The target is the glycerol-3-phosphate responsive antiterminator from Eubacteriales.

Target sequence: MPLNKKHLLDLLADGPVIASVKDEEGLTAALESNASVLFLLYGDLLDVGDLTRRAKAAGKAVFLHLDLVEGLAAREVTVDFIARSTAADGILSTKPQLIRRARELGLVTVQRFFLLDSMALRNIEKHLTQDDPDLIEVLPGLMPRVIRQLSDATGKPIIAGGLIDRKEDVVAALAAGAVAVSATRPDIWAM

Starting binder sequence: KTPKQDRLIIQIIMQAFKAKRDGKLTKKEADEAIDRLLDMMKNIDDDDEFEEALEELLESLKKV

Folding the sequences together gives this model.
Amino acid sequence: MPLNKKHLLDLLADGPVIASVKDEEGLTAALESNASVLFLLYGDLLDVGDLTRRAKAAGKAVFLHLDLVEGLAAREVTVDFIARSTAADGILSTKPQLIRRARELGLVTVQRFFLLDSMALRNIEKHLTQDDPDLIEVLPGLMPRVIRQLSDATGKPIIAGGLIDRKEDVVAALAAGAVAVSATRPDIWAM
Amino acid sequence: KTPKQDRLIIQIIMQAFKAKRDGKLTKKEADEAIDRLLDMMKNIDDDDEFEEALEELLESLKKV
């Protein structure tokens, strides 16, 4: 069975720290870690298939950040390529058209939102109605009141991403209702 | 906090919200469990006493 939203939430309930990987050194460490879910935040047209297959061979659920894969245009057909030519279980993107196409193709979807000001926060529900991602990632990650507010208002599972550097930050985000935290530091992955 | 304590803290949080999502706890009951955990983290300094309290809370959440 391909990964679905329910299975992902079960994995996160057992281990809510997502290993977010920015380079080959990080990938090697993440594959050896206890993290069950990886976000690949790097790669290019030539290597993204192999990166995802390595993650799957290590037993991980793996998500590609499509905005960051070099050599791919932000077009719907790019998502078709990912679905057909990689082992990705899902995708991350800020771009509505990529989220919507990924949903059509049965990939698990994480829409990323940078909450730079109160206007961004007020508009997020409108974007979610149109794009309907499976989960959302909010950046920066340590905003407990925002996490609780969005969870209550939207009913969407929230991933807290960005600047999660300390064990206390992980606990605070999860206690506020995030289903997971995304971190780039291997010592956080060991939690 | 020790690594074991960190894992227990996370397990409690995740179990409380899982039970809420599964309809086995109300929102109020899940929030109360989280508040109890946070209070324990602030007020129990002895490692053995803290770990015992964590294990007891986790066990109670699993029984719902």

All structures and binding effects described here are predicted by computation rather than measured in a laboratory.

## Trial 1

Good or bad for binding: M14→V in the binder?

Prediction: Bad, by a large margin. From the binder's first helix, M14 reaches target A13, P16, L174 and V179. Valine keeps only A13 and P16, probably because it is too short to span this hydrophobic patch. The starting design remains the running best.

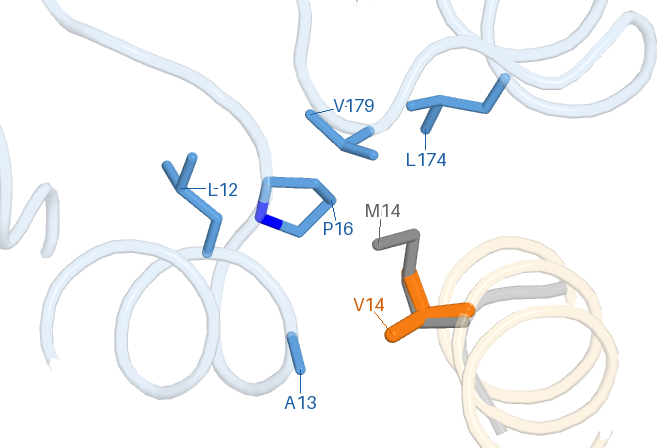
M14→V near target A13, P16, L174 and V179, with the old side chain gray, the new one orange and target residues blue. The close-ups each come from a single predicted structure, whose polar contacts are dashed; only those that persist from model to model count as bonds in the text.

## Trial 2

Predict the consequence of D6→A for target engagement.

Prediction: Probably much weaker engagement. Binder D6, early in the first helix, forms a salt bridge with target K167. Alanine cannot pair with that charge, and the variant has no reliable placement on the target. D6 stays.

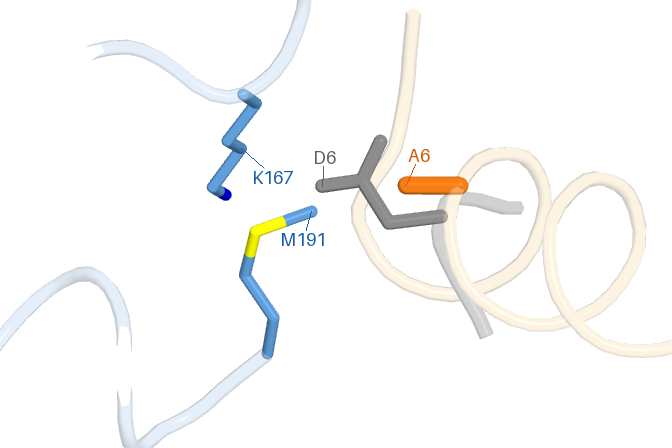
D6→A with target K167 and M191.

## Trial 3

What does F17→N/M41→K/K63→R do to binding?

Prediction: It weakens binding. In the first helix, N17 trades phenylalanine's contacts with target A175 and G177 for a hydrogen bond to the L174 backbone. In the second, K41 loses methionine's contact with target V171. Position 63 stays off the interface, while binder K27 gains a salt bridge to target D152. Lost nonpolar contact may outweigh the polar gains, but no single change can be blamed. None is kept.

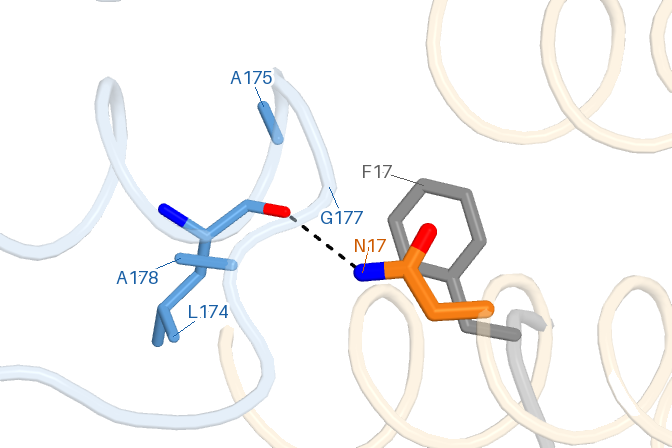
F17→N with target L174, A175, G177 and A178.

## Trial 4

Good or bad for binding: M14→L/D31→I/I34→L?

Prediction: Very bad. Beforehand, M14 fills its hydrophobic patch, while in the second helix D31 pairs with target R148 and I34 rests against target A175. Afterward, the binder's position is uncertain. Altered shapes or the lost charge could be responsible, and all three changes are dropped.

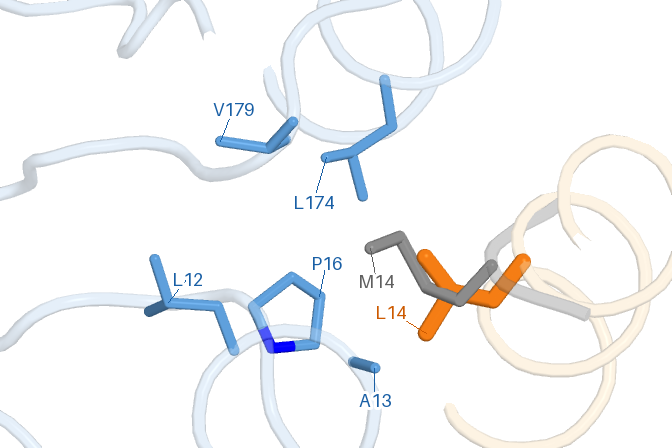
M14→L with target L12, A13, P16, L174 and V179.

## Trial 5

Predict the consequence of F17→H for target engagement.

Prediction: Probably stronger engagement. Histidine gives up phenylalanine's contact with target A175 but still lies against G177, and it hydrogen-bonds to the backbone of L174 and A178. A ring with polar atoms seems to suit this exposed backbone. Target R148 also loses both its salt bridge with binder D31 and its unfavorable closeness to binder K27. The H17 design becomes the running best.

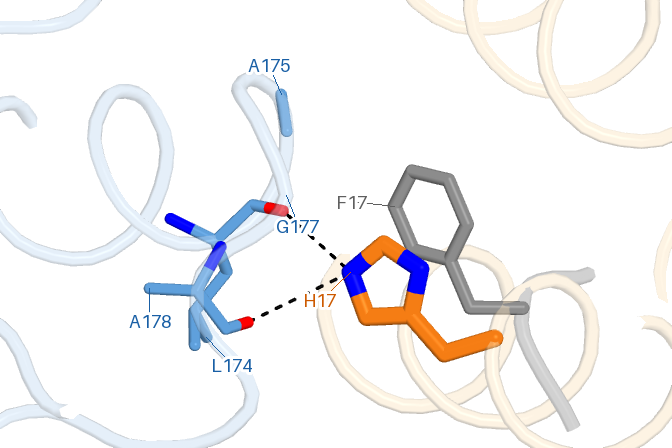
F17→H with target L174, A175, G177 and A178.

## Trial 6

What does D6→S do to binding?

Prediction: It weakens binding. Serine makes no lasting contact where aspartate paired with target K167, and binder I10 loses target M191. Since alanine also fares poorly, the negative charge probably matters. D6 is retained.

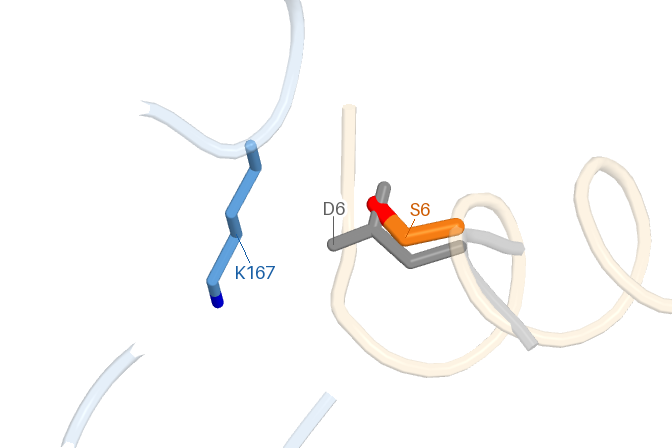
D6→S with target K167.

## Trial 7

Good or bad for binding: I13→Y?

Prediction: Very bad. Binder I13, in the first helix, nestles against target L174 and A175. With tyrosine, no dependable bound arrangement emerges, suggesting that its large ring does not fit there. I13 stays.

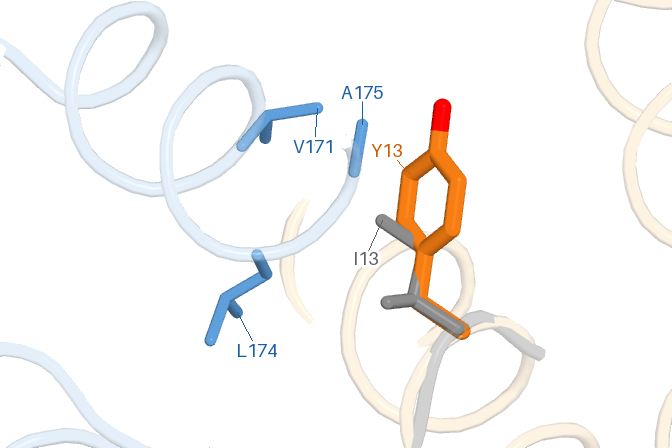
I13→Y with target V171, L174 and A175.

## Trial 8

Predict the consequence of M14→E for target engagement.

Prediction: Probably much weaker engagement. Of methionine's partners on the target, glutamate keeps only A13. Binder R21 also loses its contact with target L9 and its salt bridge to D10. A charged group is likely a poor match for the nonpolar P16, L174 and V179. M14 is kept.

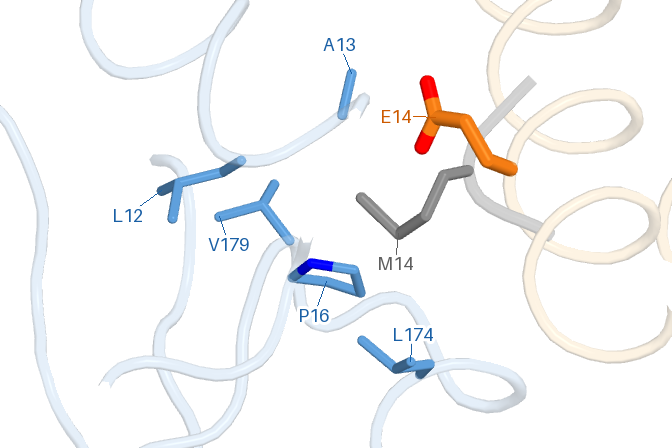
M14→E with target A13, P16, L174 and V179.

## Trial 9

What does I13→F/K18→M/K27→V do to binding?

Prediction: It weakens binding greatly. In the running best, I13 touches target L174 and A175, K18 has no stable partner, and K27 pairs with target D152. The variant cannot be placed with confidence. Crowding at position 13, as suspected for tyrosine, and the lost charge at 27 could both contribute. The set is discarded.

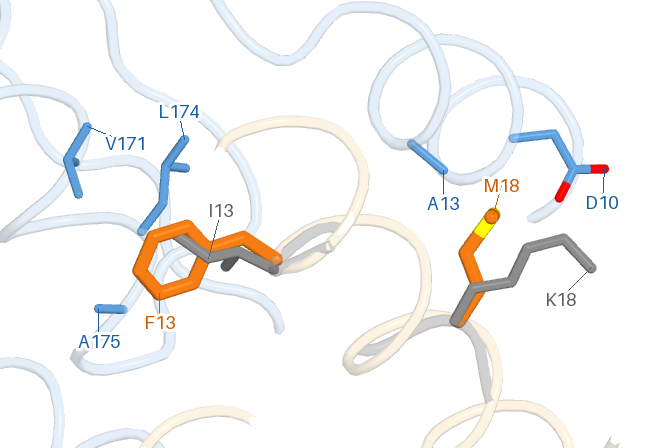
I13→F and K18→M, laid onto the earlier design's pose, with target D10, A13, V171, L174 and A175.

## Trial 10

Good or bad for binding: H17→K?

Prediction: Very bad. Lysine preserves histidine's hydrogen bonds to the target's L174 and A178 backbone and its contact with G177, so local contacts do not explain the result. However, binder M14 loses target L174 and V179, and binder R21 loses its packing against target L9. Lysine may shift how the helix sits. H17 stays.

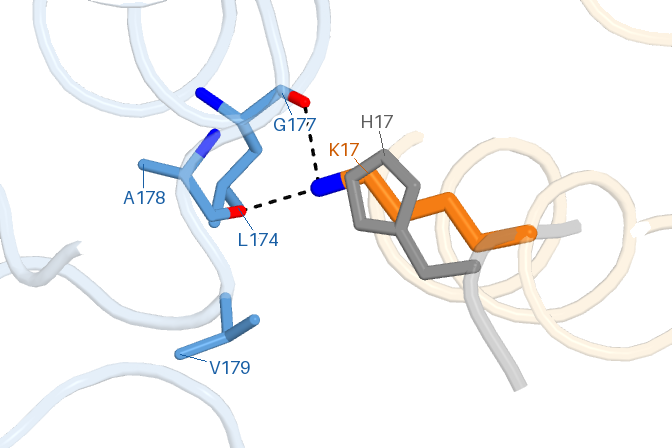
H17→K with target L174, G177, A178 and V179.

## Trial 11

Predict the consequence of L25→F/R36→K/E49→A for target engagement.

Prediction: Probably stronger engagement. These positions lie in a binder loop, the second helix and the third helix, respectively, and none holds a contact with the target before or after. The gain may come through the binder's own fold, but contacts do not explain it and no single change can be credited. All three join H17 in the new running best.

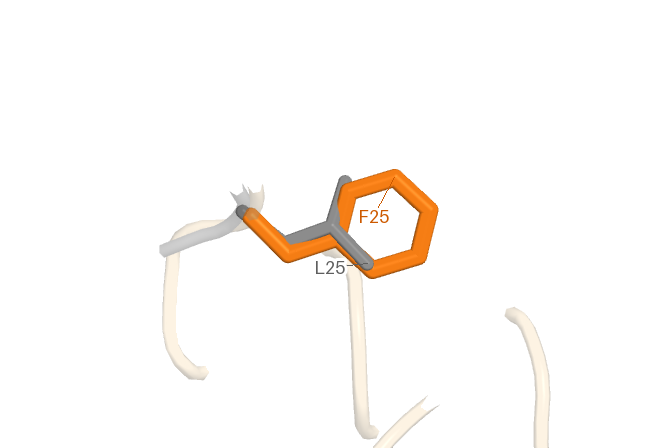
L25→F, with no target residue close enough to draw.

## Trial 12

What does A30→S/E32→A/L37→T do to binding?

Prediction: Nothing notable; binding holds steady. These second-helix positions have no persistent target contact with either set of side chains, which may be why the swaps are tolerated. They are not carried forward.

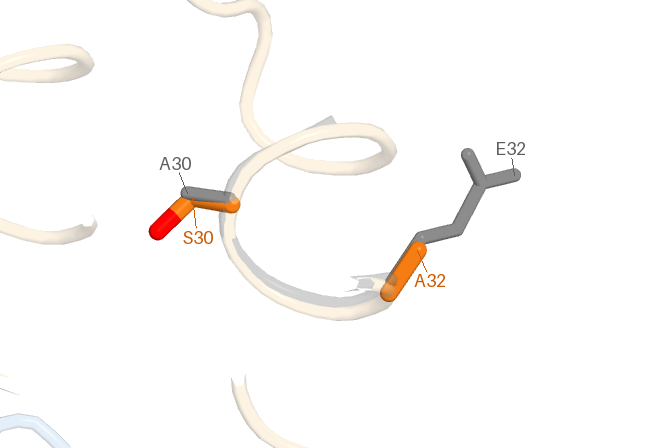
A30→S and E32→A, with no target residue close enough to draw.

## Trial 13

Good or bad for binding: K27→V?

Prediction: Bad. From the second helix, binder K27 forms a salt bridge with target D152. Short, uncharged valine finds no partner, so the missing charge pair is the likely cost. K27 stays.

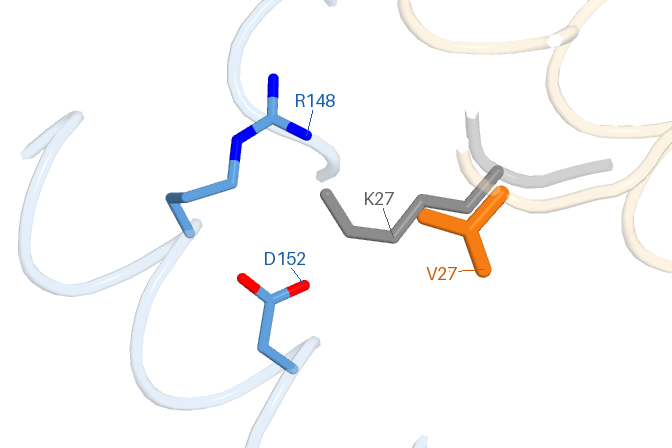
K27→V with target R148 and D152.

## Trial 14

Predict the consequence of I13→V for target engagement.

Prediction: Probably much weaker engagement. Valine, one carbon smaller, keeps target L174 but loses A175. The effect spreads along the helix: binder M14 loses target V179, H17 loses G177, and R21 loses its hydrogen bond to the L9 backbone. With both larger and smaller residues faring badly, this site appears to demand a close fit. I13 is retained.

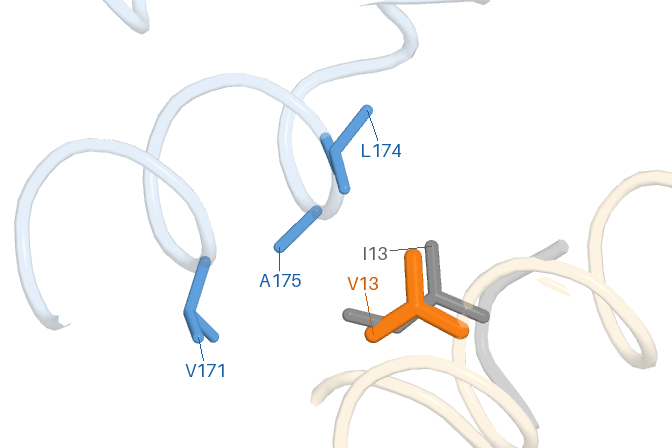
I13→V with target V171, L174 and A175.

## Trial 15

What does F50→L do to binding?

Prediction: Nothing notable. Neither residue engages the target from this spot in the third helix, and leucine presumably preserves enough hydrophobic character for the fold. The running best keeps F50.

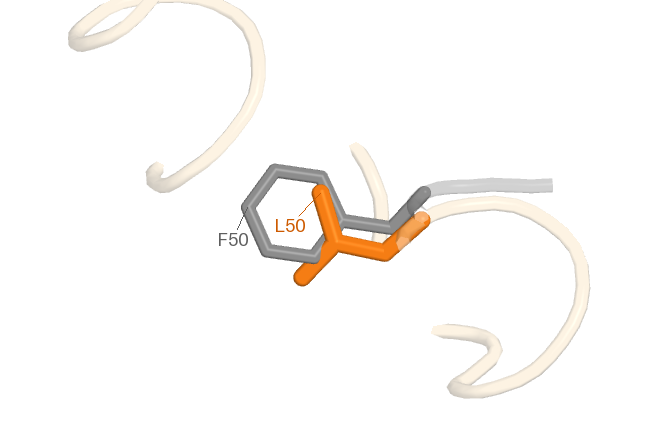
F50→L, with no target residue close enough to draw.

## Trial 16

Good or bad for binding: K63→R?

Prediction: Neither good nor bad. The swap keeps a positive charge near the binder's end, with no steady target contact either way. This hints that the loss in trial 3 came from the other changes, although the surrounding design differed. K63 stays.

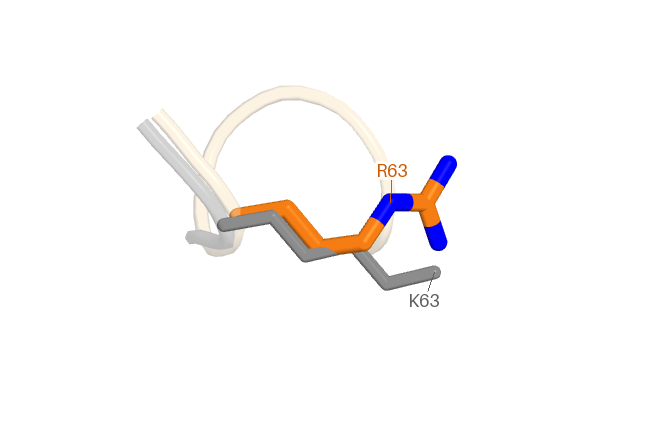
K63→R, with no target residue close enough to draw.

## Trial 17

Predict the consequence of R21→I for target engagement.

Prediction: Probably weaker engagement. Late in the first helix, binder R21 lies against target L9, hydrogen-bonds to its backbone and forms a salt bridge with D10. Isoleucine loses all of this, and binder H17 slips off target G177. Arginine's reach and charged tip probably secure this end of the helix, and R21 is kept.

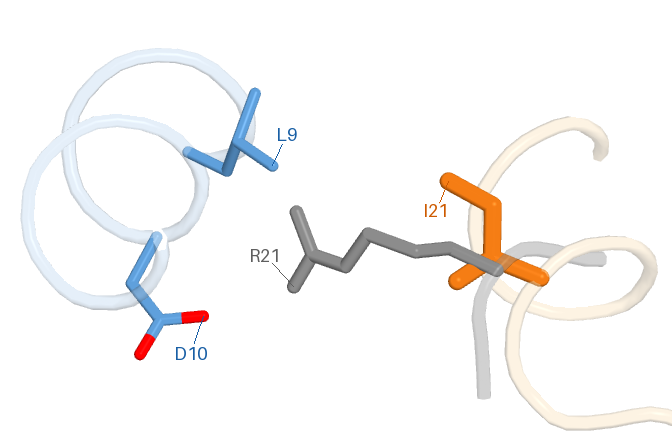
R21→I with target L9 and D10.

## The final design

The best design overall comes from trial 11 and carries F17→H/L25→F/R36→K/E49→A. It is predicted to bind far better than the start, with a confidently modelled interface.

Final binder sequence: KTPKQDRLIIQIIMQAHKAKRDGKFTKKEADEAIDKLLDMMKNIDDDDAFEEALEELLESLKKV

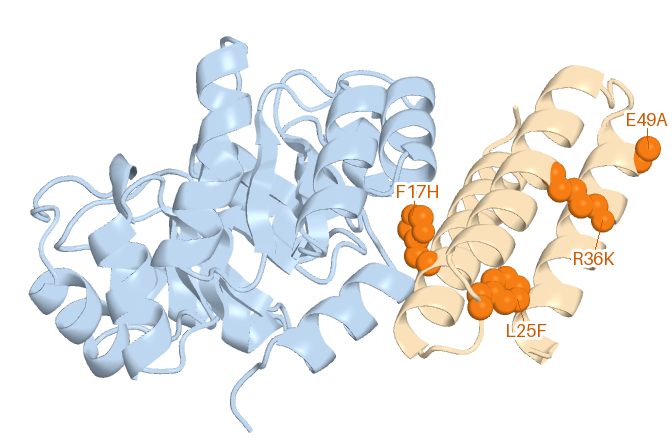
The final complex, with the target pale blue, the binder pale orange and side chains that differ from the start as orange spheres.

## What this target wants

The predictions favor a binder whose first helix lays closely fitted hydrophobic side chains against the target. That means isoleucine at 13, against target L174 and A175, and long, flexible methionine at 14, spanning A13, P16, L174 and V179. Binder I9, I10 and I34 extend this surface to target V171, P16, L174, M191 and A175, though none is tested alone. At 17, histidine is favored, touching target G177 and hydrogen-bonding to the L174 backbone.

Around this core, the predictions favor complementary charges: binder D6 for target K167, R21 for D10 and K27 for D152. They argue against removing those charges, placing an aromatic ring or a smaller residue at 13, shortening or charging 14, and using lysine at 17. Changes away from the interface are mostly neutral, although F25, K36 and A49 together give a predicted gain.